# Fitting a two-helix minibinder to a ubiquitin family protein

A protein surface that mixes greasy and polar groups poses a problem: a binder must cover the hydrocarbon without stranding charges or hydrogen-bonding groups away from water. The site considered here, on a ubiquitin family protein from Ancylostomatidae, was such a surface, with strands bearing isoleucine, valine and histidine beside loops containing threonine and basic residues. Nothing was tested at the bench, and all structures and binding outcomes were computed.

Target sequence: MSDVDDEGVPNISLKVKTTTAAYDVEVKENATVSDVKDVLVTKLNNVEKSLLCLIFSGKILKDHEKLQAHNIGDGMALHLVVRQGQQNRPSQANTTAPSQNTNNSTSNSSQPTVNVTFT

Starting binder, 68 residues: SISKAIIRRIINAILRIFDRLLDMLEELKKELKKSKKGTKKTIEKEIKIIKSILEALNKILIKLIDLD

Co-folded model of the target and the binder:
């Protein structure tokens, strides 16, 4: 009894379809999209969670949304689109084309992008 | 507005194609397991083509999701 503190909420099994395989994902029926993504992170070799995009009935599911709000239940299928986990994303790499003579080291600040203030 | 509605309709269309390709892939994998020698290479080639198409669709979906 004490080891079932999940209010006895039953699990549902979802089929998550990717480009290479379908995965069976078990979550509580009151789970959020975020919970499904957490399971997928482990199944996909710890891919970054923010790269996962779940789609159901043509709608892009947001992390805070409940599966129940989309009428997603046991035995249903979702689509997973995984963004590229590339690191060549130039964070603030202001694309100063190095083909110019801008290679004078005028800004050797090891600037971590700590001064981002745009919202 | 209209461009976002169009993007969502394109995503839906691509996902319907995606589903059909995944069903075909699953069927081909089953046929591969029981295939006779003479057809095994043909089935593997079809599987490779479908996987390549799925990867291309995935890239398109990523771009569309970024626009939405």

In the starting model, the binder's first helix laid L15 and F18 against target H79, while D19 paired with target K17. On the second helix, L61, I62 and I65 gathered around target V81, and D66 paired with target R83. Each mutant was built on the running best, initially this design, and compared with it. Residues belong to the binder unless assigned to the target.

## I62->M/D66->F

Carrying I62->M/D66->F, the modelled complex appeared less stable than the running best. I62 had rested against target V81, and D66 had formed a salt bridge with target R83, which phenylalanine cannot do. The mutant could not be placed reliably on the target, so its contacts were unknown.

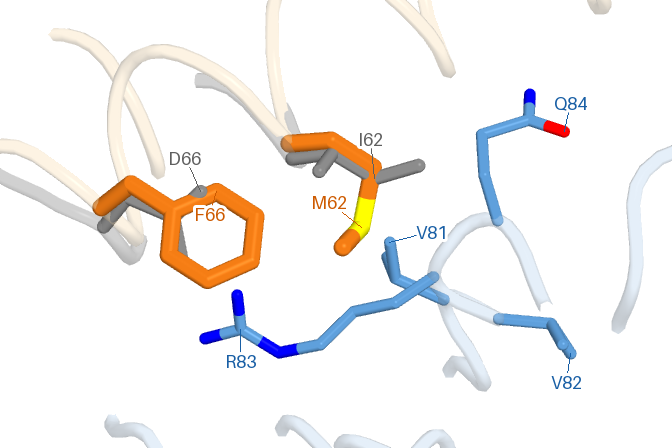
I62->M/D66->F laid onto the earlier pose near target V81, V82, R83 and Q84, with old side chains gray, new ones orange and target residues blue. The close-ups each come from a single predicted structure, whose polar contacts are dashed; only those that persist from model to model count as bonds in the text.

## I17->P/M24->R/N58->Q

With I17->P/M24->R/N58->Q, predicted affinity improved. Positions 17 and 24 made no lasting contact before or after. Glutamine, one methylene longer than asparagine, kept position 58 against target T19 and also reached target V81, although L15 lost touch with target I55. The extra reach may have helped, but it was not tested alone. This mutant became the running best.

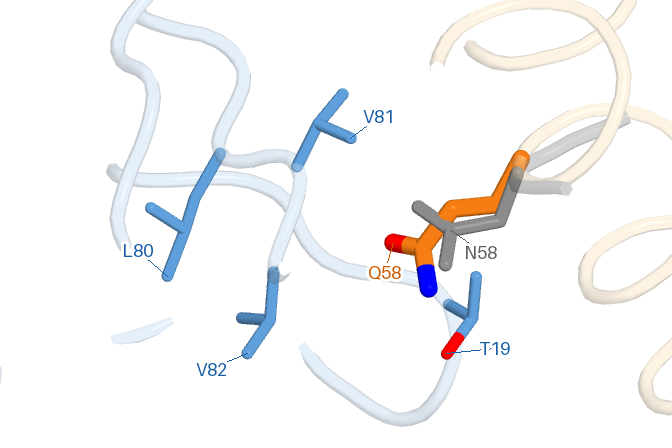
N58->Q with target T19, L80, V81 and V82.

## L25->T

Computed binding strength for the L25->T mutant seemed level with the running best. Leucine had only grazed target T19 and T20, so their loss on changing to the smaller threonine apparently cost little. The mutation was not kept.

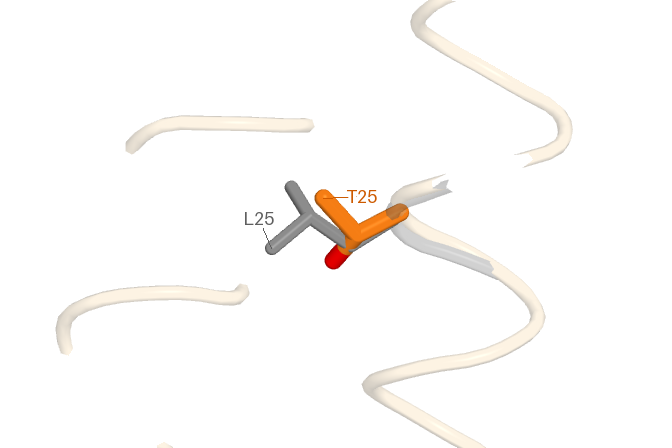
L25->T, with the old binder laid onto the new pose and no target residue near enough to draw.

## L15->R

L15->R was predicted to be strongly unfavorable for binding. Leucine had lain against the ring of target H79, whereas the mutant found no dependable binding position. A long, charged side chain probably suited this nonpolar contact poorly.

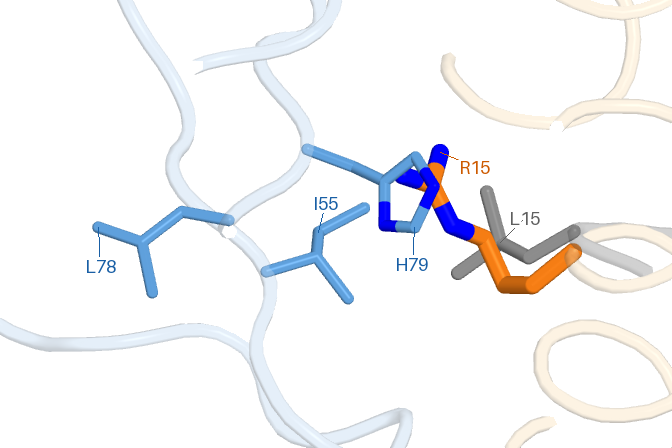
L15->R laid onto the earlier pose beside target I55, L78 and H79.

## L15->A/F18->Y

L15->A/F18->Y was expected to be detrimental to binding relative to the running best. The binder shifted: A15 met target G58 instead of H79, and Y18 traded target T18, T19 and H79 for I55 and V81. R8 also moved close to the like charge of target K62. The original pair may have set the binder's position over the histidine.

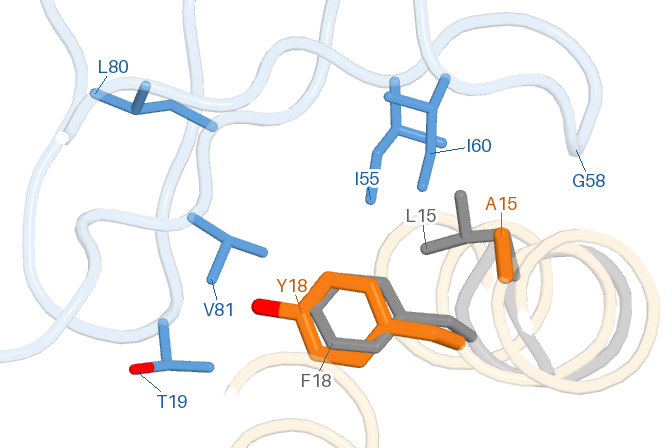
L15->A/F18->Y, with the old binder laid onto the new pose, near target T19, I55, G58, I60, L80 and V81.

## I11->T/L25->I/E55->P

With I11->T/L25->I/E55->P, the predicted complex looked less stable than the running best. The smaller, more polar T11 retained target G58 but lost target I55. Neither I25 nor P55 engaged the target, though proline can disturb a helix. Either lost hydrophobic contact or a distorted backbone could explain the decline.

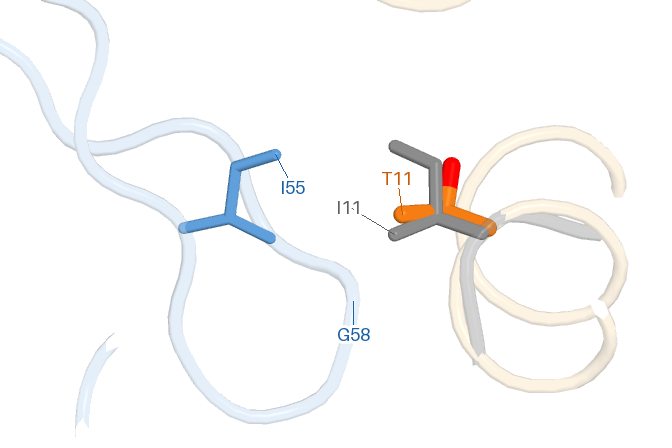
I11->T beside target I55 and G58, with the old binder laid onto the new pose.

## L15->V/L61->Y

After L15->V/L61->Y, predicted affinity worsened sharply. The leucines had covered target H79 and V81, respectively, and no trustworthy complex emerged without them. Valine may have been too short, or tyrosine too bulky.

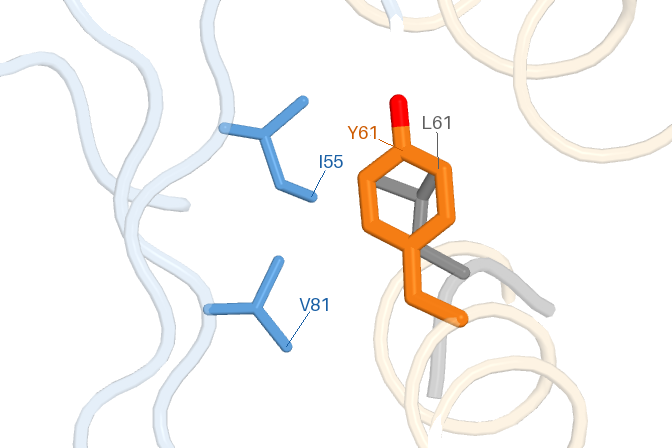
L61->Y with target I55 and V81.

## I11->V/E55->R/I62->K

Modelled binding strength for I11->V/E55->R/I62->K was far lower than for the running best. V11 preserved the contacts with target I55 and G58, and R55 stayed clear of the target. K62 still lay against target V81 and added a hydrogen bond to the backbone of target V82. These contacts did not explain so large a loss.

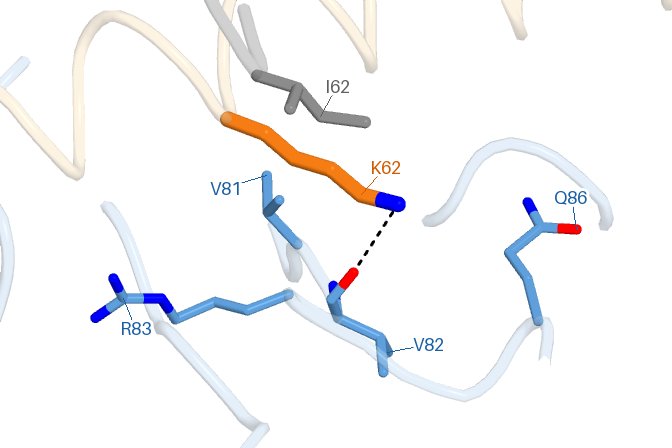
I62->K with target V81, V82, R83 and Q86.

## R8->E/N12->L/D68->I

R8->E/N12->L/D68->I was computed to be neutral for binding. E8 formed a salt bridge with target K59, which arginine had leaned against. L12 replaced hydrogen bonds to the backbone of target S57 and G58 with nonpolar contact, and I68 touched target I60 as aspartate had. Gains and losses may have cancelled, and the running best stood.

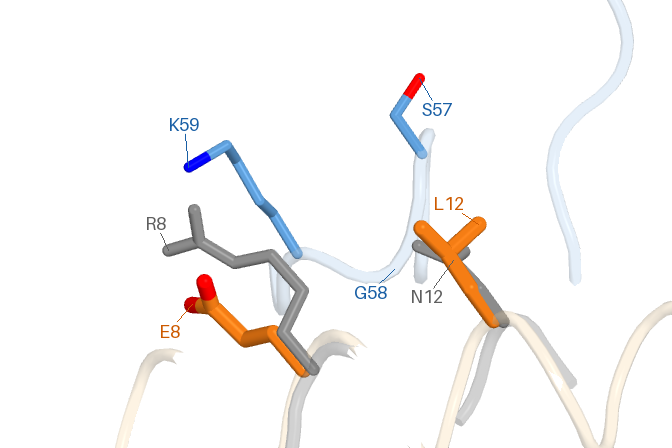
R8->E/N12->L with target S57, G58 and K59.

## L54->R/D68->F

Relative to the running best, L54->R/D68->F was predicted to be highly detrimental to binding. L54 had contacted target T19, and the terminal D68 target I60. Added charge at the former or bulk at the latter may have interfered, but the mutant's placement was too uncertain to tell.

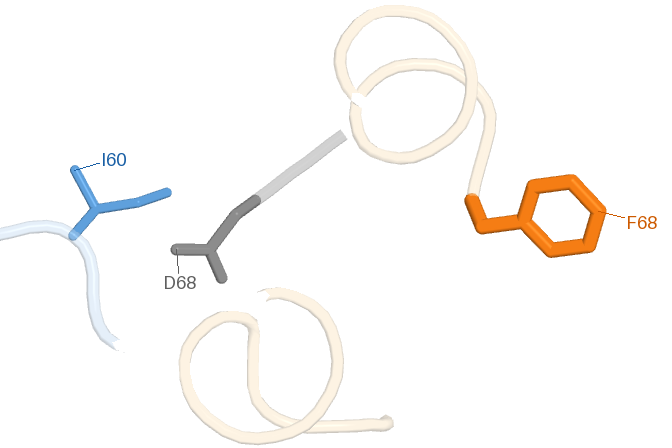
D68->F laid onto the earlier pose beside target I60.

## F18->M/E26->R/I62->Y

Carrying F18->M/E26->R/I62->Y, the computed complex appeared much less stable than the running best. M18 kept target T19 but lost T18 and H79. Y62 spread across target V81, V82 and R83, R26 brushed target A22, and Q58 gained a hydrogen bond to target T19. These additions perhaps could not replace a broad aromatic ring at position 18.

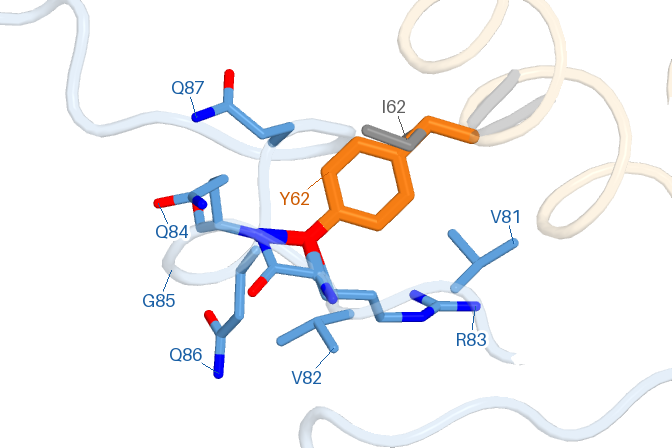
I62->Y along target residues V81 to Q87, with the old binder laid onto the new pose.

## L15->G/E55->D

With L15->G/E55->D, predicted affinity fell steeply, and no credible binding arrangement was found. E55 had made no persistent contact at this stage. Glycine removed the side chain that had covered target H79 and also favors helices poorly, making it the likelier cause.

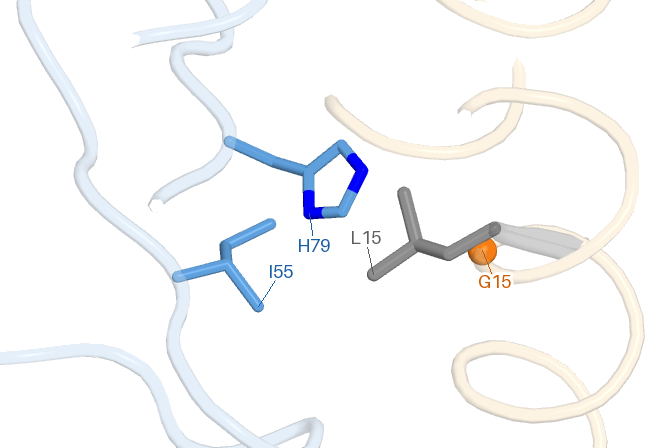
L15->G laid onto the earlier pose near target I55 and H79.

## K29->R

Predicted binding strength for the K29->R mutant was higher than for the running best. Both residues hydrogen-bonded to the backbone of target T20, although arginine's flat guanidinium group may hold such a bond better. Elsewhere, L22 gained target A21 and Q58 bonded to the backbone of target V82, while N12 lost its bond to target S57. The benefit may therefore have come from a subtle reseating. This mutant became the running best.

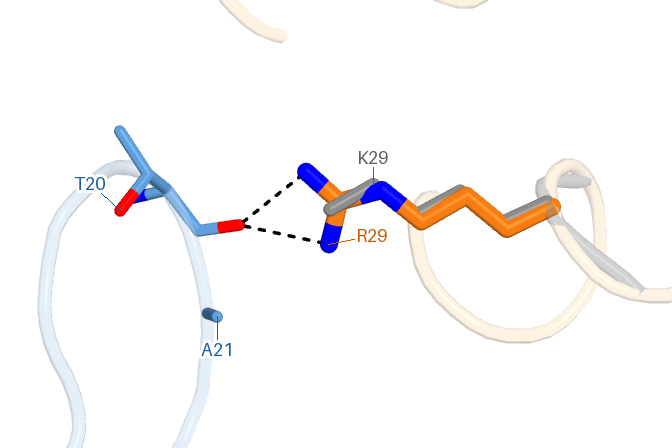
K29->R near target T20 and A21, with the old binder laid onto the new pose.

## K48->S

K48->S was neutral for modelled binding. Neither residue at this second-helix position engaged the target, which probably explained the indifference. K48 was retained.

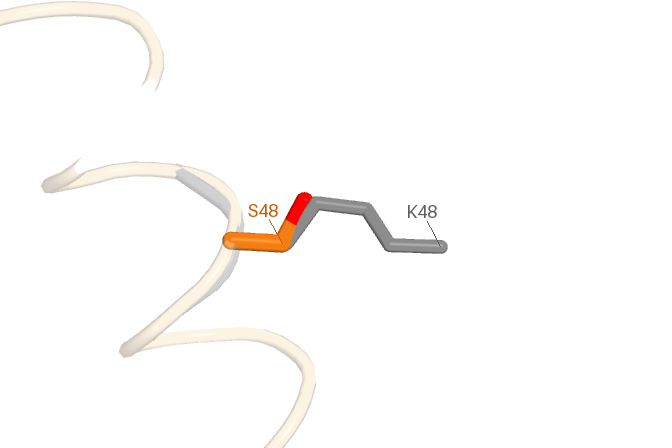
K48->S, with the old binder laid onto the new pose and no target residue close enough to show.

## N12->L/K59->M

N12->L/K59->M was expected to benefit binding relative to the running best. Leucine gave up a hydrogen bond to the backbone of target G58 and nestled against target S57 and G58, while R8 gained a bond to the backbone of target S57. Binder position 59 made no stable contact either way. Since N12->L had also appeared in a neutral mutant, its own contribution remained uncertain. Both mutations were carried forward.

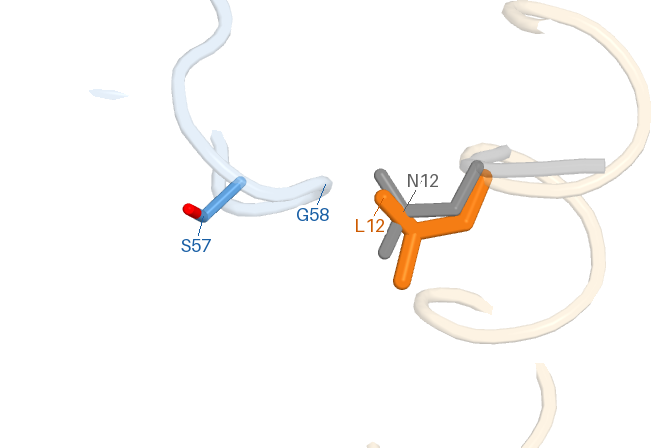
N12->L with target S57 and G58.

## I11->R/E55->R/D68->N

Carrying I11->R/E55->R/D68->N, the modelled complex appeared far less stable than the running best. R11 bonded to the backbone of target G58 and kept target I60, but abandoned target I55. E55, by now hydrogen-bonded to target T19, lost that contact as arginine. N68 left target I60, and Q58 lost target V81 and V82. The damage seemed to be spread across both helices.

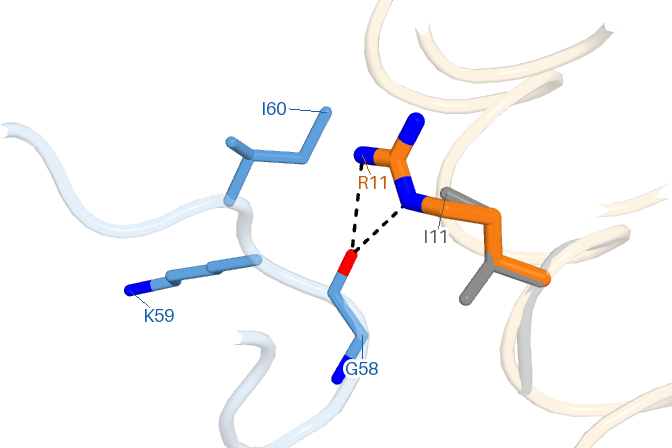
I11->R near target G58, K59 and I60, with the old binder laid onto the new pose.

## L22->K/Q58->E

After L22->K/Q58->E, predicted affinity dropped markedly. Leucine had rested against target K17 and A21. Lysine instead bonded to the backbone of target T18 and A21, and the salt bridge between D19 and target K17 vanished, possibly because of the added positive charge. E58 kept only target T19, while R29 and L54 lost their holds on target T20 and T19.

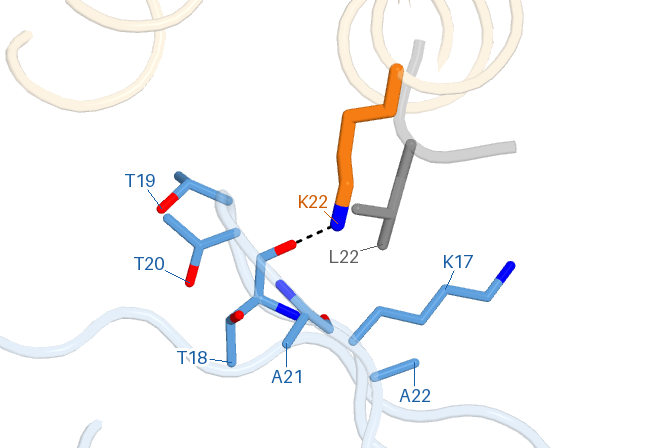
L22->K beside target K17, T18, T19, T20, A21 and A22.

## The final design

The best design combined N12->L/I17->P/M24->R/K29->R/N58->Q/K59->M. It was predicted to bind far better than the start, with a confidently modelled interface.

Final sequence: SISKAIIRRIILAILRPFDRLLDRLEELRKELKKSKKGTKKTIEKEIKIIKSILEALQMILIKLIDLD

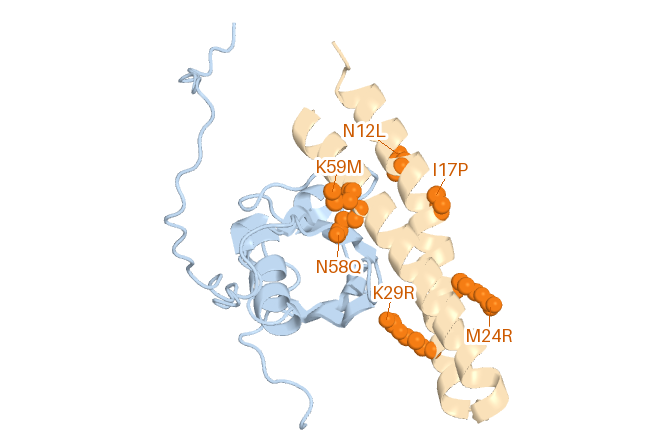
The final complex, with the target pale blue, the binder pale orange and side chains differing from the start as orange spheres.

## What this target wanted

The predictions favored a hydrophobic center: L15 and aromatic F18 over target H79, I11 against target I55, and aliphatic L61, I62 and I65 around target V81. Every mutant altering position 11, 15, 18, 61 or 62 fared worse, although only position 15 was changed alone and I65 was never varied.

Around that center, the favored design placed leucines at 12, 22 and 54 against the target's loops. Arginine at 29 and glutamine at 58 bonded to the target backbone, E55 bonded to target T19, and acidic D19 and D66 paired with target K17 and R83. Positions 25 and 48 tolerated small polar residues.

The predictions argued against charging or shrinking L15 and, less directly, against putting basic residues in place of the other nonpolar contacts. New hydrogen bonds did not rescue mutants that disturbed those positions.